# Tuning a nanobody against a bacterial DNA repair methyltransferase

The target is a bacterial methylated-DNA--protein-cysteine methyltransferase, which repairs DNA by moving an alkyl group from a damaged base onto one of its own cysteines. The site comprises a strand-and-loop segment near its N-terminus and neighbouring helical surfaces.

Target sequence: MTHTFIDSPIGTLTLVRNDAGLSGLFMPEHKPAPDEAIFGARKHAAFADAIEQFGEYWAGERTDFDLPLAPAGTAFQLRVWSALRTIPHGQTRTYGWIAEQIGQPTAVRAVGLANGRNPLSIVVPCHRVVGASGALTGYAGGVERKRFLLDHEAGAALDLSGSADSGTAGRRGAERSGAAGLDSVA

Starting nanobody sequence: EVQLVESGGGLVQPGGSLRLSCAASGFNFRGATSAWYRQAPGKGRELVAGINVLDSTDYADSVKGRFTISRDNAKNTLYLQMNSLRPEDTAVYYCAANRFTSSFEESSFDEWGQGTLVTVSS

Modelled complex:
């Protein structure tokens, strides 16, 4: 296990990896807080791929991450997290949709719990799952960061027309019409 | 291409007020860590106030309680309300932004305006 920290517009992110790939990505004030004892030695150079890809993501030049991932979880959690990875950049799905995708359509509440336990924020896109009304329910990094990420992914760099007065729909990052490259998602 | 354009500077008496504006094109303040910096004659640039994408703010001690940074995402404009101005506030004021970090350190900013002069003198 090794780890590093990277800067981001939503605060310092903590990256953790093992020999198989990234095993943790945590936000400031992440809930639940990760146990720092499991981070291992700090080795910034071991994360060069992730560092480059996040820079491209914040610049609006990358829509998909191409990184080896090694999340640990129950079989159910792993199925949920795999289904999250199929949600396209700039789009959202409901918790019910995820339950359908994993073949357990009655497990919506359990899907929500598994979504909240995602160890790899952003690269496994739990922020792309919303309530049936479009409500931003629960996020390990806080609702404000979830809103930012959704706005970032949905917006064109210069789109002013996506103002916040559109509530849940506008949360897909459309406020960038005047300037926002890609730093104002939520 | 990104442009940040400051306005609202001018000559003001001590104790007066000014509101600086920074209009952005090619860039949205909603998605950026933003700041006002200032540079007095013969000095380095120093942070005046910063605001991040989560609306958390920071102020230089010398301006706390007198200056307020704000962002209007609908107008894509960053503001600095400056009250109770003093002669030592005389400087060129710069708008700055970055899309990649939440840091207010000068080296973190990759977009800068040309500056607007504020002169406080009797």
């Amino acid at each position: 296990m090794t780890h590093t920290f990277i800067d981001s517009p939503i605060g310092t992110l903590t990256l953790v990896r093992n020999d198989a790939g990234l095993s943790g990505l945590f936000m400031p004030e992440h809930k639940p807080a990760p146990d720092e004892a499991i981070f291992g030695a700090r080795k910034h150079a071991a994360f060069a791929d992730a560092i480059e890809q996040f820079g491209e993501y914040w610049a609006g030049e990358r829509t998909d991450f191409d990184l080896p991932l090694a999340p640990a979880g129950t079989a159910f959690q792993l199925r949920v997290w795999s289904a999250l990875r199929t949600i396209p950049h700039g789009q959202t799905r409901t918790y019910g949709w995820i339950a359908e995708q994993i073949g357990q359509p009655t497990a919506v509440r359990a899907v929500g719990l598994a979504n909240g336990r995602n160890p790899l924020s952003i690269v496994v896109p739990c922020h792309r799952v919303v309530g049936a009304s479009g409500a931003l329910t629960g996020y390990a990094g806080g609702v404000e960061r979830k809103r930012f990420l959704l706005d970032h992914e949905a917006g064109a760099a210069l789109d002013l027309s996506g103002s916040a007065d559109s509530g849940t729909a506008g949360r897909r990052g459309a406020e960038r019409s005047g300037a926002a490259g890609l730093d104002s998602v939520a | 291409e990104v442009q940040l354009v400051e306005s609202g500077g001018g000559l003001v008496q001590p104790g007066g007020s000014l509101r600086l504006s920074c209009a952005a094109s090619g860039f949205n303040f909603r998605g950026a860590t933003s700041a006002w910096y200032r540079q007095a004659p013969g000095k380095g640039r120093e942070l005046v106030a910063g605001i991040n994408v989560l609306d958390s703010t920071d102020y230089a001690d010398s301006v706390k309680g007198r200056f307020t940074i704000s962002r209007d995402n609908a107008k894509n404009t960053l503001y600095l309300q400056m009250n109770s101005l003093r002669p030592e506030d005389t400087a060129v004021y710069y708008c700055a932004a970055n899309r990649f970090t939440s840091s207010f350190e000068e080296s973190s900013f990759d977009e800068w305006g040309q500056g607007t002069l504020v002169t406080v003198s009797s």

All structures and binding effects here are computed rather than measured, so they may be mistaken. Numbering runs sequentially along each chain, not by an antibody scheme.

The starting binder uses all three complementarity-determining regions (CDRs). In CDR1, N28 rests against target R176, and R30 forms salt bridges with target D151 and E175. In CDR2, V53 meets target P9 and F148, while L54 lies against target E144 and R145. In CDR3, F100 sits on target W58 and A59, T101 touches target D7, and S102 shares a backbone-to-backbone hydrogen bond with target S8. Each mutant is made from, and compared with, the best design so far, called the parent.

## F27->L, A32->V and F100->Y

The mutant combining F27->L, A32->V and F100->Y is predicted to bind far worse. In the parent, neither F27 nor A32 of CDR1 steadily touches the target, whereas F100 lies on target W58 and A59. The mutant cannot be placed reliably, so a disturbed CDR1 cannot be told apart from an unwelcome tyrosine hydroxyl.

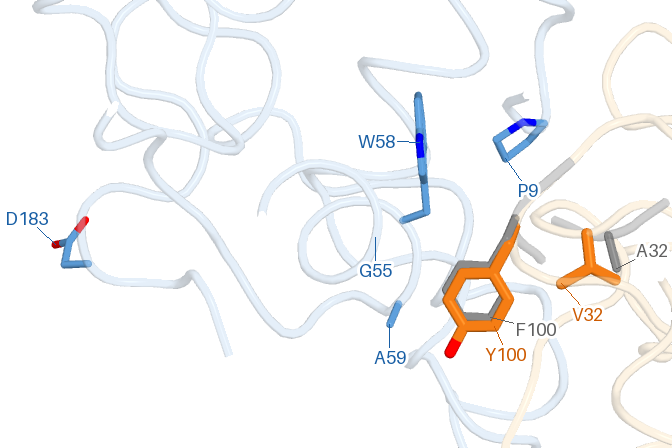
F100->Y and A32->V are shown with target P9, G55, W58 and A59, with old side chains gray, new ones orange and target residues blue. Throughout, dashed lines are the polar contacts of just the one model drawn; a bond that most other predictions lack is treated as absent in the text.

## S103->R

With S103->R in CDR3, the nanobody is predicted to bind better. Serine has no lasting contact, but arginine reaches target D7, lying against it and forming a salt bridge. The binder shifts and its T101 loses contact with that aspartate, a cost the new charge pair probably outweighs. This mutant becomes the parent.

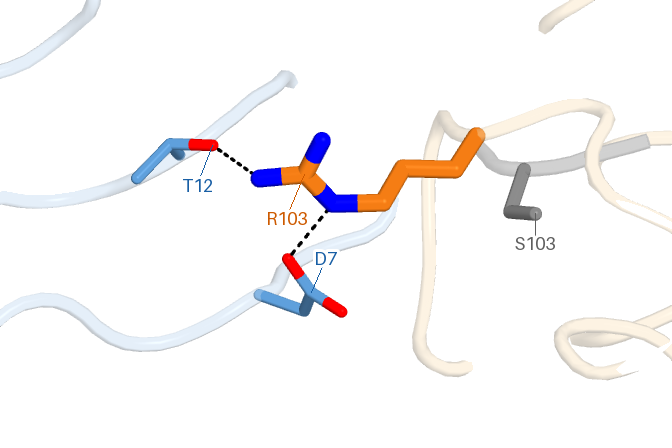
S103->R is shown with target D7 and T12.

## R99->K

R99->K leaves predicted binding about the same. Either positive side chain at this CDR3 position only grazes target P9, W58 and A59, which may be why the exchange matters little. The pose moves and binder F100 picks up target G55, but the parent is kept.

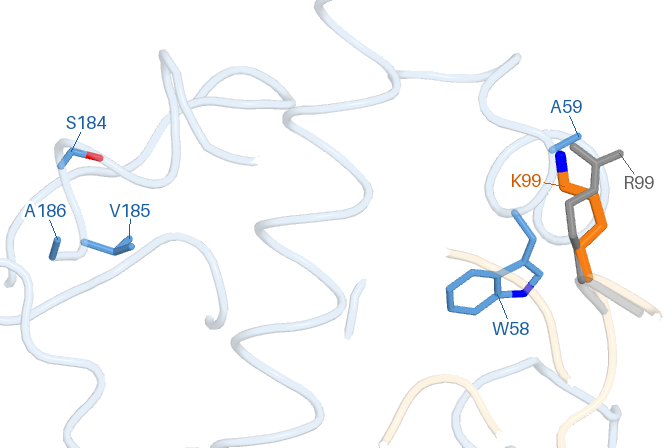
R99->K appears with target W58, A59 and S184 to A186.

## S102->K

Predicted binding is far worse after S102->K. The parent's serine bonds through its backbone to target S8, while the mutant has no dependable placement. Backbone pairing holds the chains close, so a long, charged side chain may be hard to accommodate.

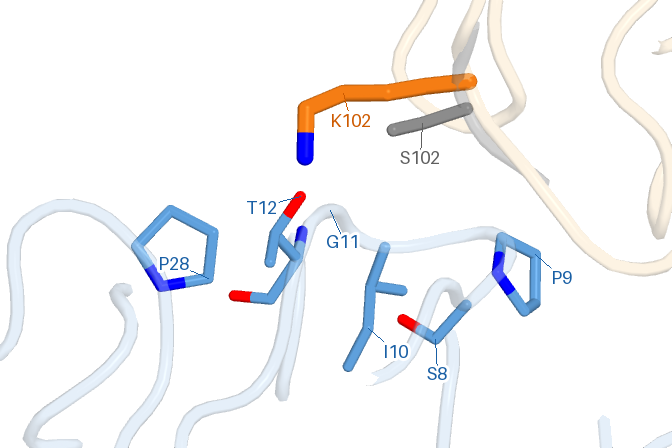
S102->K is laid onto the parent's pose beside target S8 to T12.

## G31->L

The CDR1 replacement G31->L is predicted to bind better. Glycine merely brushes target P9 and F148, whereas leucine settles against target F148, D151 and H152. Its hydrophobic side chain plausibly covers helical surface that glycine leaves open. Although the pose shifts and binder V53 leaves target P9, L31 is carried forward with R103.

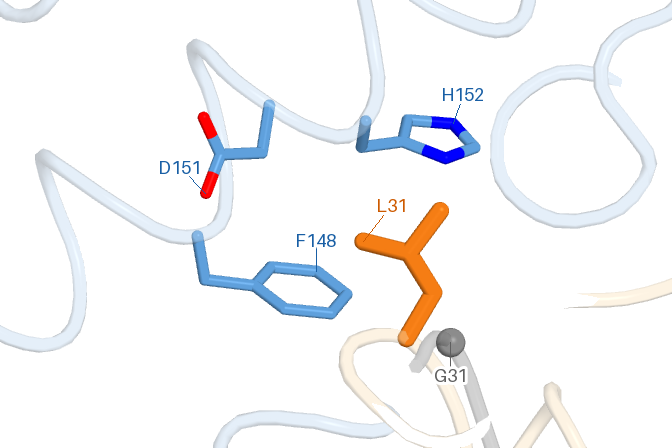
G31->L is shown with target F148, D151 and H152.

## L31->F, L54->W and F100->Y

Together, L31->F, L54->W and F100->Y are predicted to make binding far worse. Each enlarges a side chain already in contact: L31 with target F148, D151 and H152, L54 with target E144 and R145, and F100 with target W58 and A59. No reliable pose emerges. Crowding is a reasonable guess, but this mutant cannot locate it.

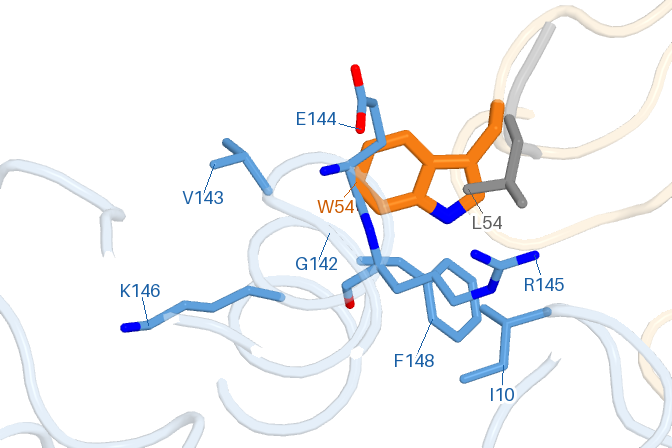
L54->W is overlaid on the parent's pose near target I10, E144, R145 and F148.

## L31->G, A32->S and S102->G

A mutant carrying L31->G, A32->S and S102->G is predicted to bind worse. G31 only skims target P9 and F148, giving up the leucine's packing, and binder R30 loses its salt bridge to target D151. Position 32 still makes no steady contact. G102 keeps the bond to target S8 and adds a backbone hydrogen bond to target D7. Losing leucine probably contributes, given its earlier benefit, though the three effects are not separated.

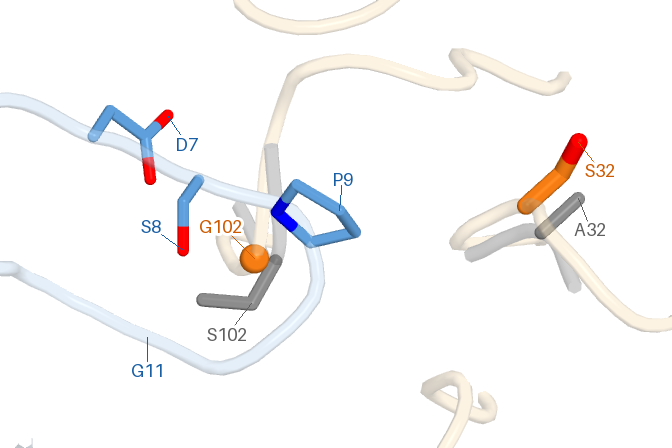
S102->G and A32->S appear with target D7, S8, P9 and G11.

## T101->G

T101->G is predicted to bind far worse. In the current parent, T101 again rests on target D7; glycine scarcely reaches target D7, S8 or P9. The binder shifts, its R103 loses the salt bridge to target D7, and its L31 parts from target D151. New hydrogen bonds from binder S102 to target D7 do not compensate. Glycine may leave CDR3 too flexible to hold its neighbours in place.

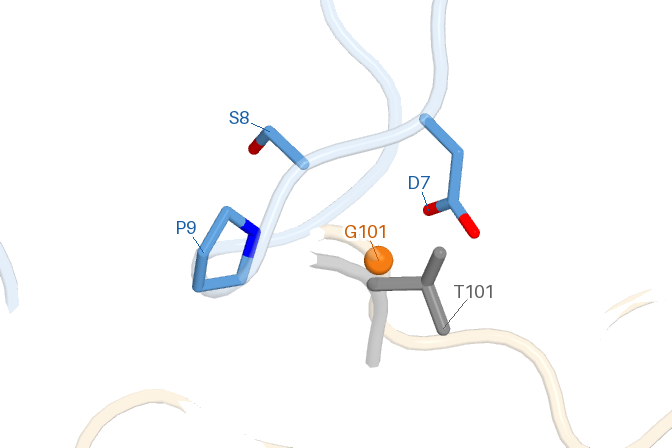
T101->G is shown beside target D7, S8 and P9.

## T101->M

With T101->M, predicted binding is worse. Methionine lies against target D7 as threonine does, though the pose changes. The contacts offer no clear explanation, but a long nonpolar chain may suit an aspartate's surroundings less than a short one bearing a hydroxyl.

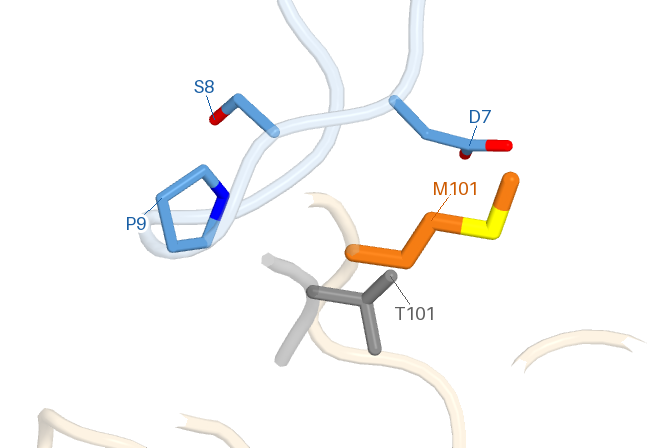
T101->M is drawn with target D7, S8 and P9.

## S56->G, S102->G and E111->Y

The combination of S56->G, S102->G and E111->Y is predicted to bind worse. Binder positions 56 in CDR2 and 111 in CDR3 have no steady contact before or after, and G102 retains the backbone bond to target S8. The pose shifts and binder V53 regains target P9. These contacts do not explain the decline; extra flexibility from two glycines is one possibility.

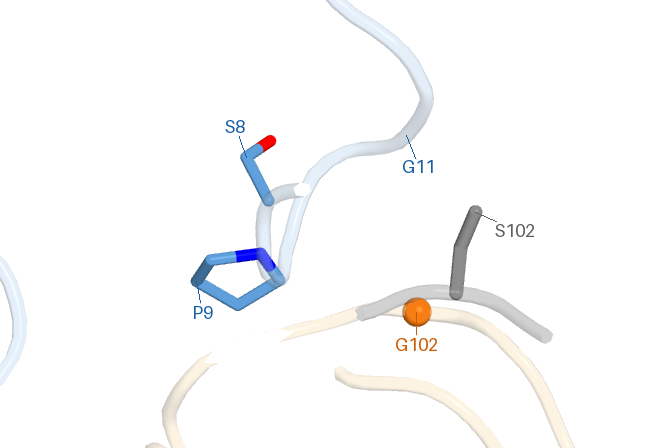
S102->G is shown with target S8, P9 and G11.

## T101->V

T101->V gives a mutant that is predicted to bind worse. Valine has nearly threonine's shape, with a methyl in place of the hydroxyl, and still touches target D7. Binder F100 gains a backbone bond to target S8 and binder V53 meets target P9, but the binder's R30 salt bridge and L31 packing with target D151 both disappear. Shape alone seems insufficient, suggesting a role for the hydroxyl.

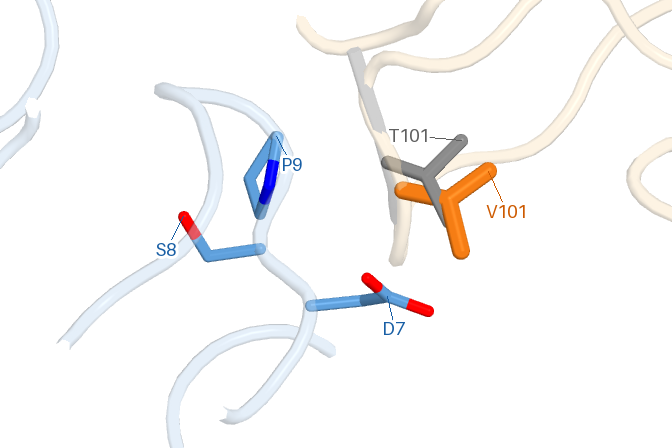
T101->V appears beside target D7, S8 and P9.

## F100->L

After F100->L, the nanobody is predicted to bind worse. Leucine keeps contact with target W58 and A59, and new hydrogen bonds link binder R99 to target A59 and binder T101 and S102 to target D7. Added contacts need not mean a better design. A flat ring may simply fit this surface better than a branched chain.

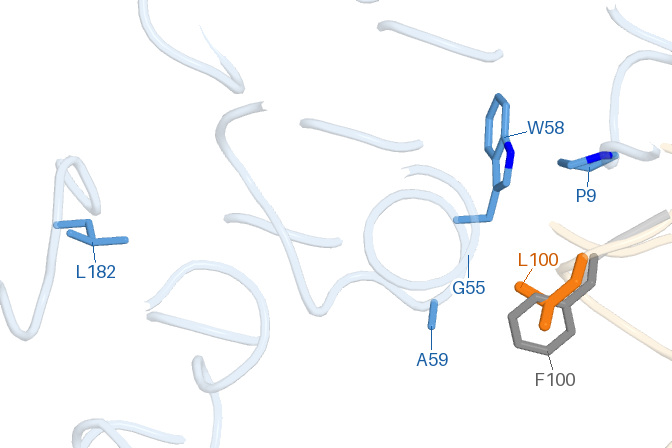
F100->L is shown with target P9, G55, W58 and A59.

## S102->Y

The S102->Y mutant is predicted to bind worse. Tyrosine preserves the backbone bond to target S8, spreads over target D7, G11 and T12, and hydrogen-bonds to that threonine. However, the pose shifts, and binder T101 trades packing on target D7 for a hydrogen bond. Making room for the ring may cost more than its contacts return.

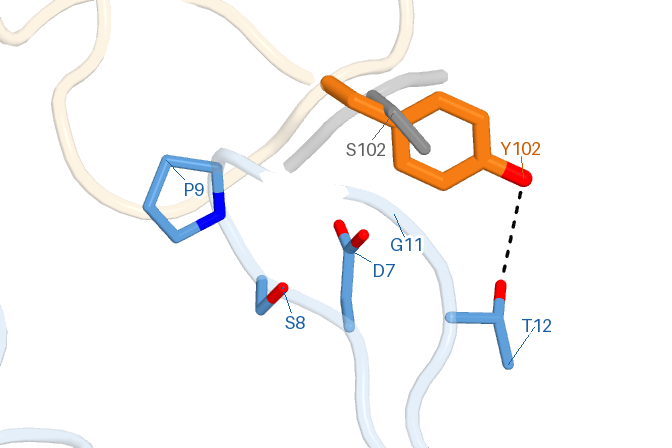
S102->Y is drawn with target D7, S8, G11 and T12.

## F100->H

F100->H is predicted to bind about as well as the parent. Histidine loses the packing on target W58, keeps target A59 and gains a backbone bond to target S8. In the shifted pose, binder R99 also rests on target A59. Set beside leucine, this hints that a flat ring is useful even when polar. The parent retains F100.

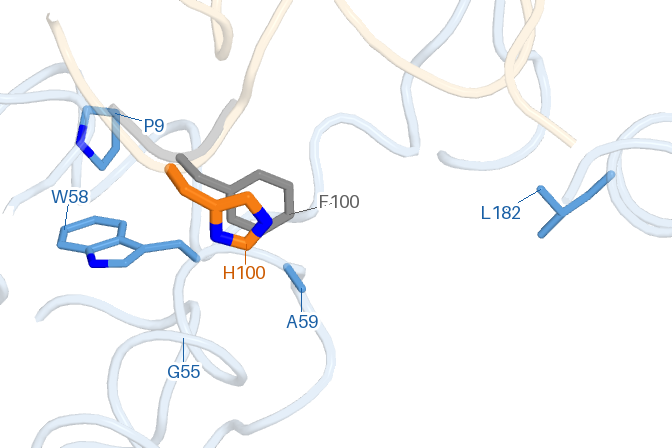
F100->H appears with target P9, G55, W58 and A59.

## L31->I

Binding is predicted to be worse with L31->I. Isoleucine holds on to target F148 but loses target D151 and H152, while binder V53 regains target P9. The two side chains are isomers, so shape is the likely cause: leucine branches farther from the backbone and may spread across the helix more easily.

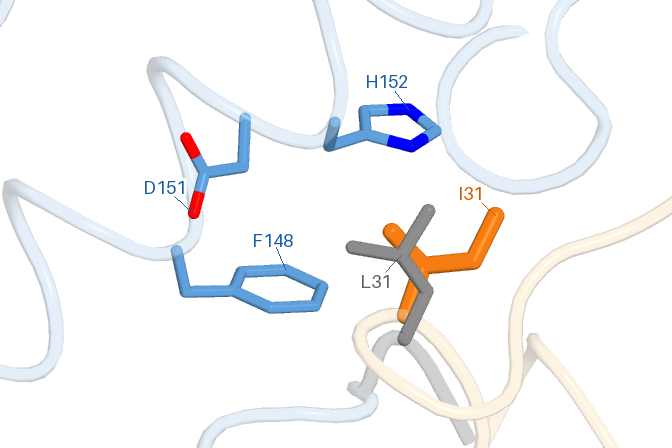
L31->I is shown with target F148, D151 and H152.

## L54->W

On its own, L54->W is predicted to bind far worse. Leucine lies against target E144 and R145, and the tryptophan mutant finds no trustworthy pose, perhaps because its double ring is too bulky. This replacement could account for the earlier triple mutant containing it, which leaves the individual effects of L31->F and F100->Y unknown.

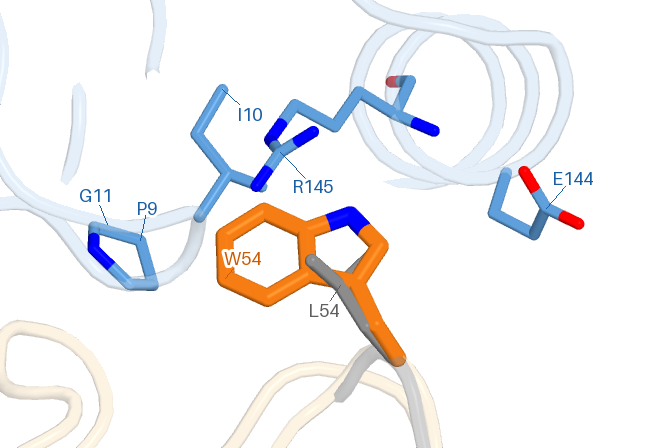
L54->W is laid onto the parent's pose near target P9, I10, G11, E144 and R145.

## N28->R, R99->K and T101->S

The mutant with N28->R, R99->K and T101->S is predicted to bind better. N28 has no steady contact in this parent, whereas R28 lies on target G155 and forms a salt bridge with target D159. Where R99 only grazes the surface, K99 rests on target A59 and hydrogen-bonds to its backbone. S101 keeps a hydroxyl but gives up threonine's packing, just brushing target D7, S8 and P9. Binder R30 also gains target F148.

The new salt bridge is an appealing explanation, since R99->K alone changes little in an earlier parent. However, lysine makes different contacts here, and neither of the other replacements is tested alone, so the credit belongs to the set. All three are carried forward.

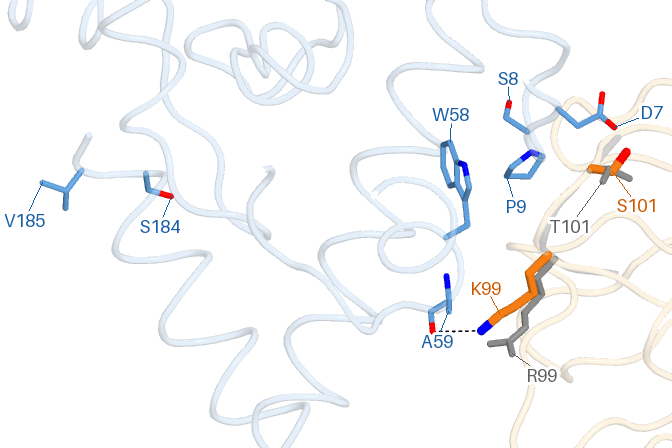
R99->K and T101->S are shown with target D7, S8, P9, W58 and A59.

## The resulting design

The best design overall carries N28->R, G31->L, R99->K, T101->S and S103->R. It is predicted to bind far better than the start, with a confidently modelled interface.

Final sequence: EVQLVESGGGLVQPGGSLRLSCAASGFRFRLATSAWYRQAPGKGRELVAGINVLDSTDYADSVKGRFTISRDNAKNTLYLQMNSLRPEDTAVYYCAANKFSSRFEESSFDEWGQGTLVTVSS

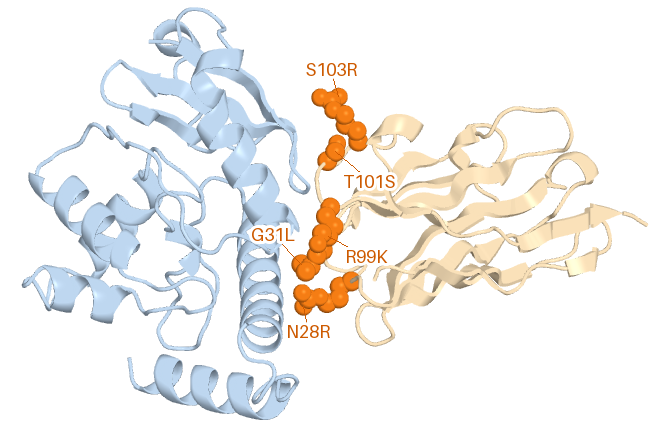
The whole final complex shows the target in pale blue and the binder in pale orange, with side chains that differ from the start as orange spheres.

## What this target wants from a binder

The predictions favor arginines facing the target's aspartates: binder R103 with target D7, binder R30 with target D151, and binder R28 with target D159. Of these, only R103 has its benefit isolated. They also favor closely fitted packing, with binder L31 across target F148, D151 and H152, binder V53 on target F148, and binder L54 against target E144 and R145.

In CDR3, the models prefer phenylalanine or histidine to leucine at position 100, near target W58 and A59, and accept lysine or arginine at 99. Position 101 appears to suit a small hydroxyl-bearing residue, though serine is seen only in combination. Serine is favored at 102, where the backbone pairs with target S8.

On the binder, the predictions argue against tryptophan at 54, lysine or tyrosine at 102, glycine or isoleucine at 31, and methionine, valine or especially glycine at 101. Tyrosine at 100, phenylalanine at 31 and glycine at 102 occur only in poorer combinations, so they merit caution without being ruled out.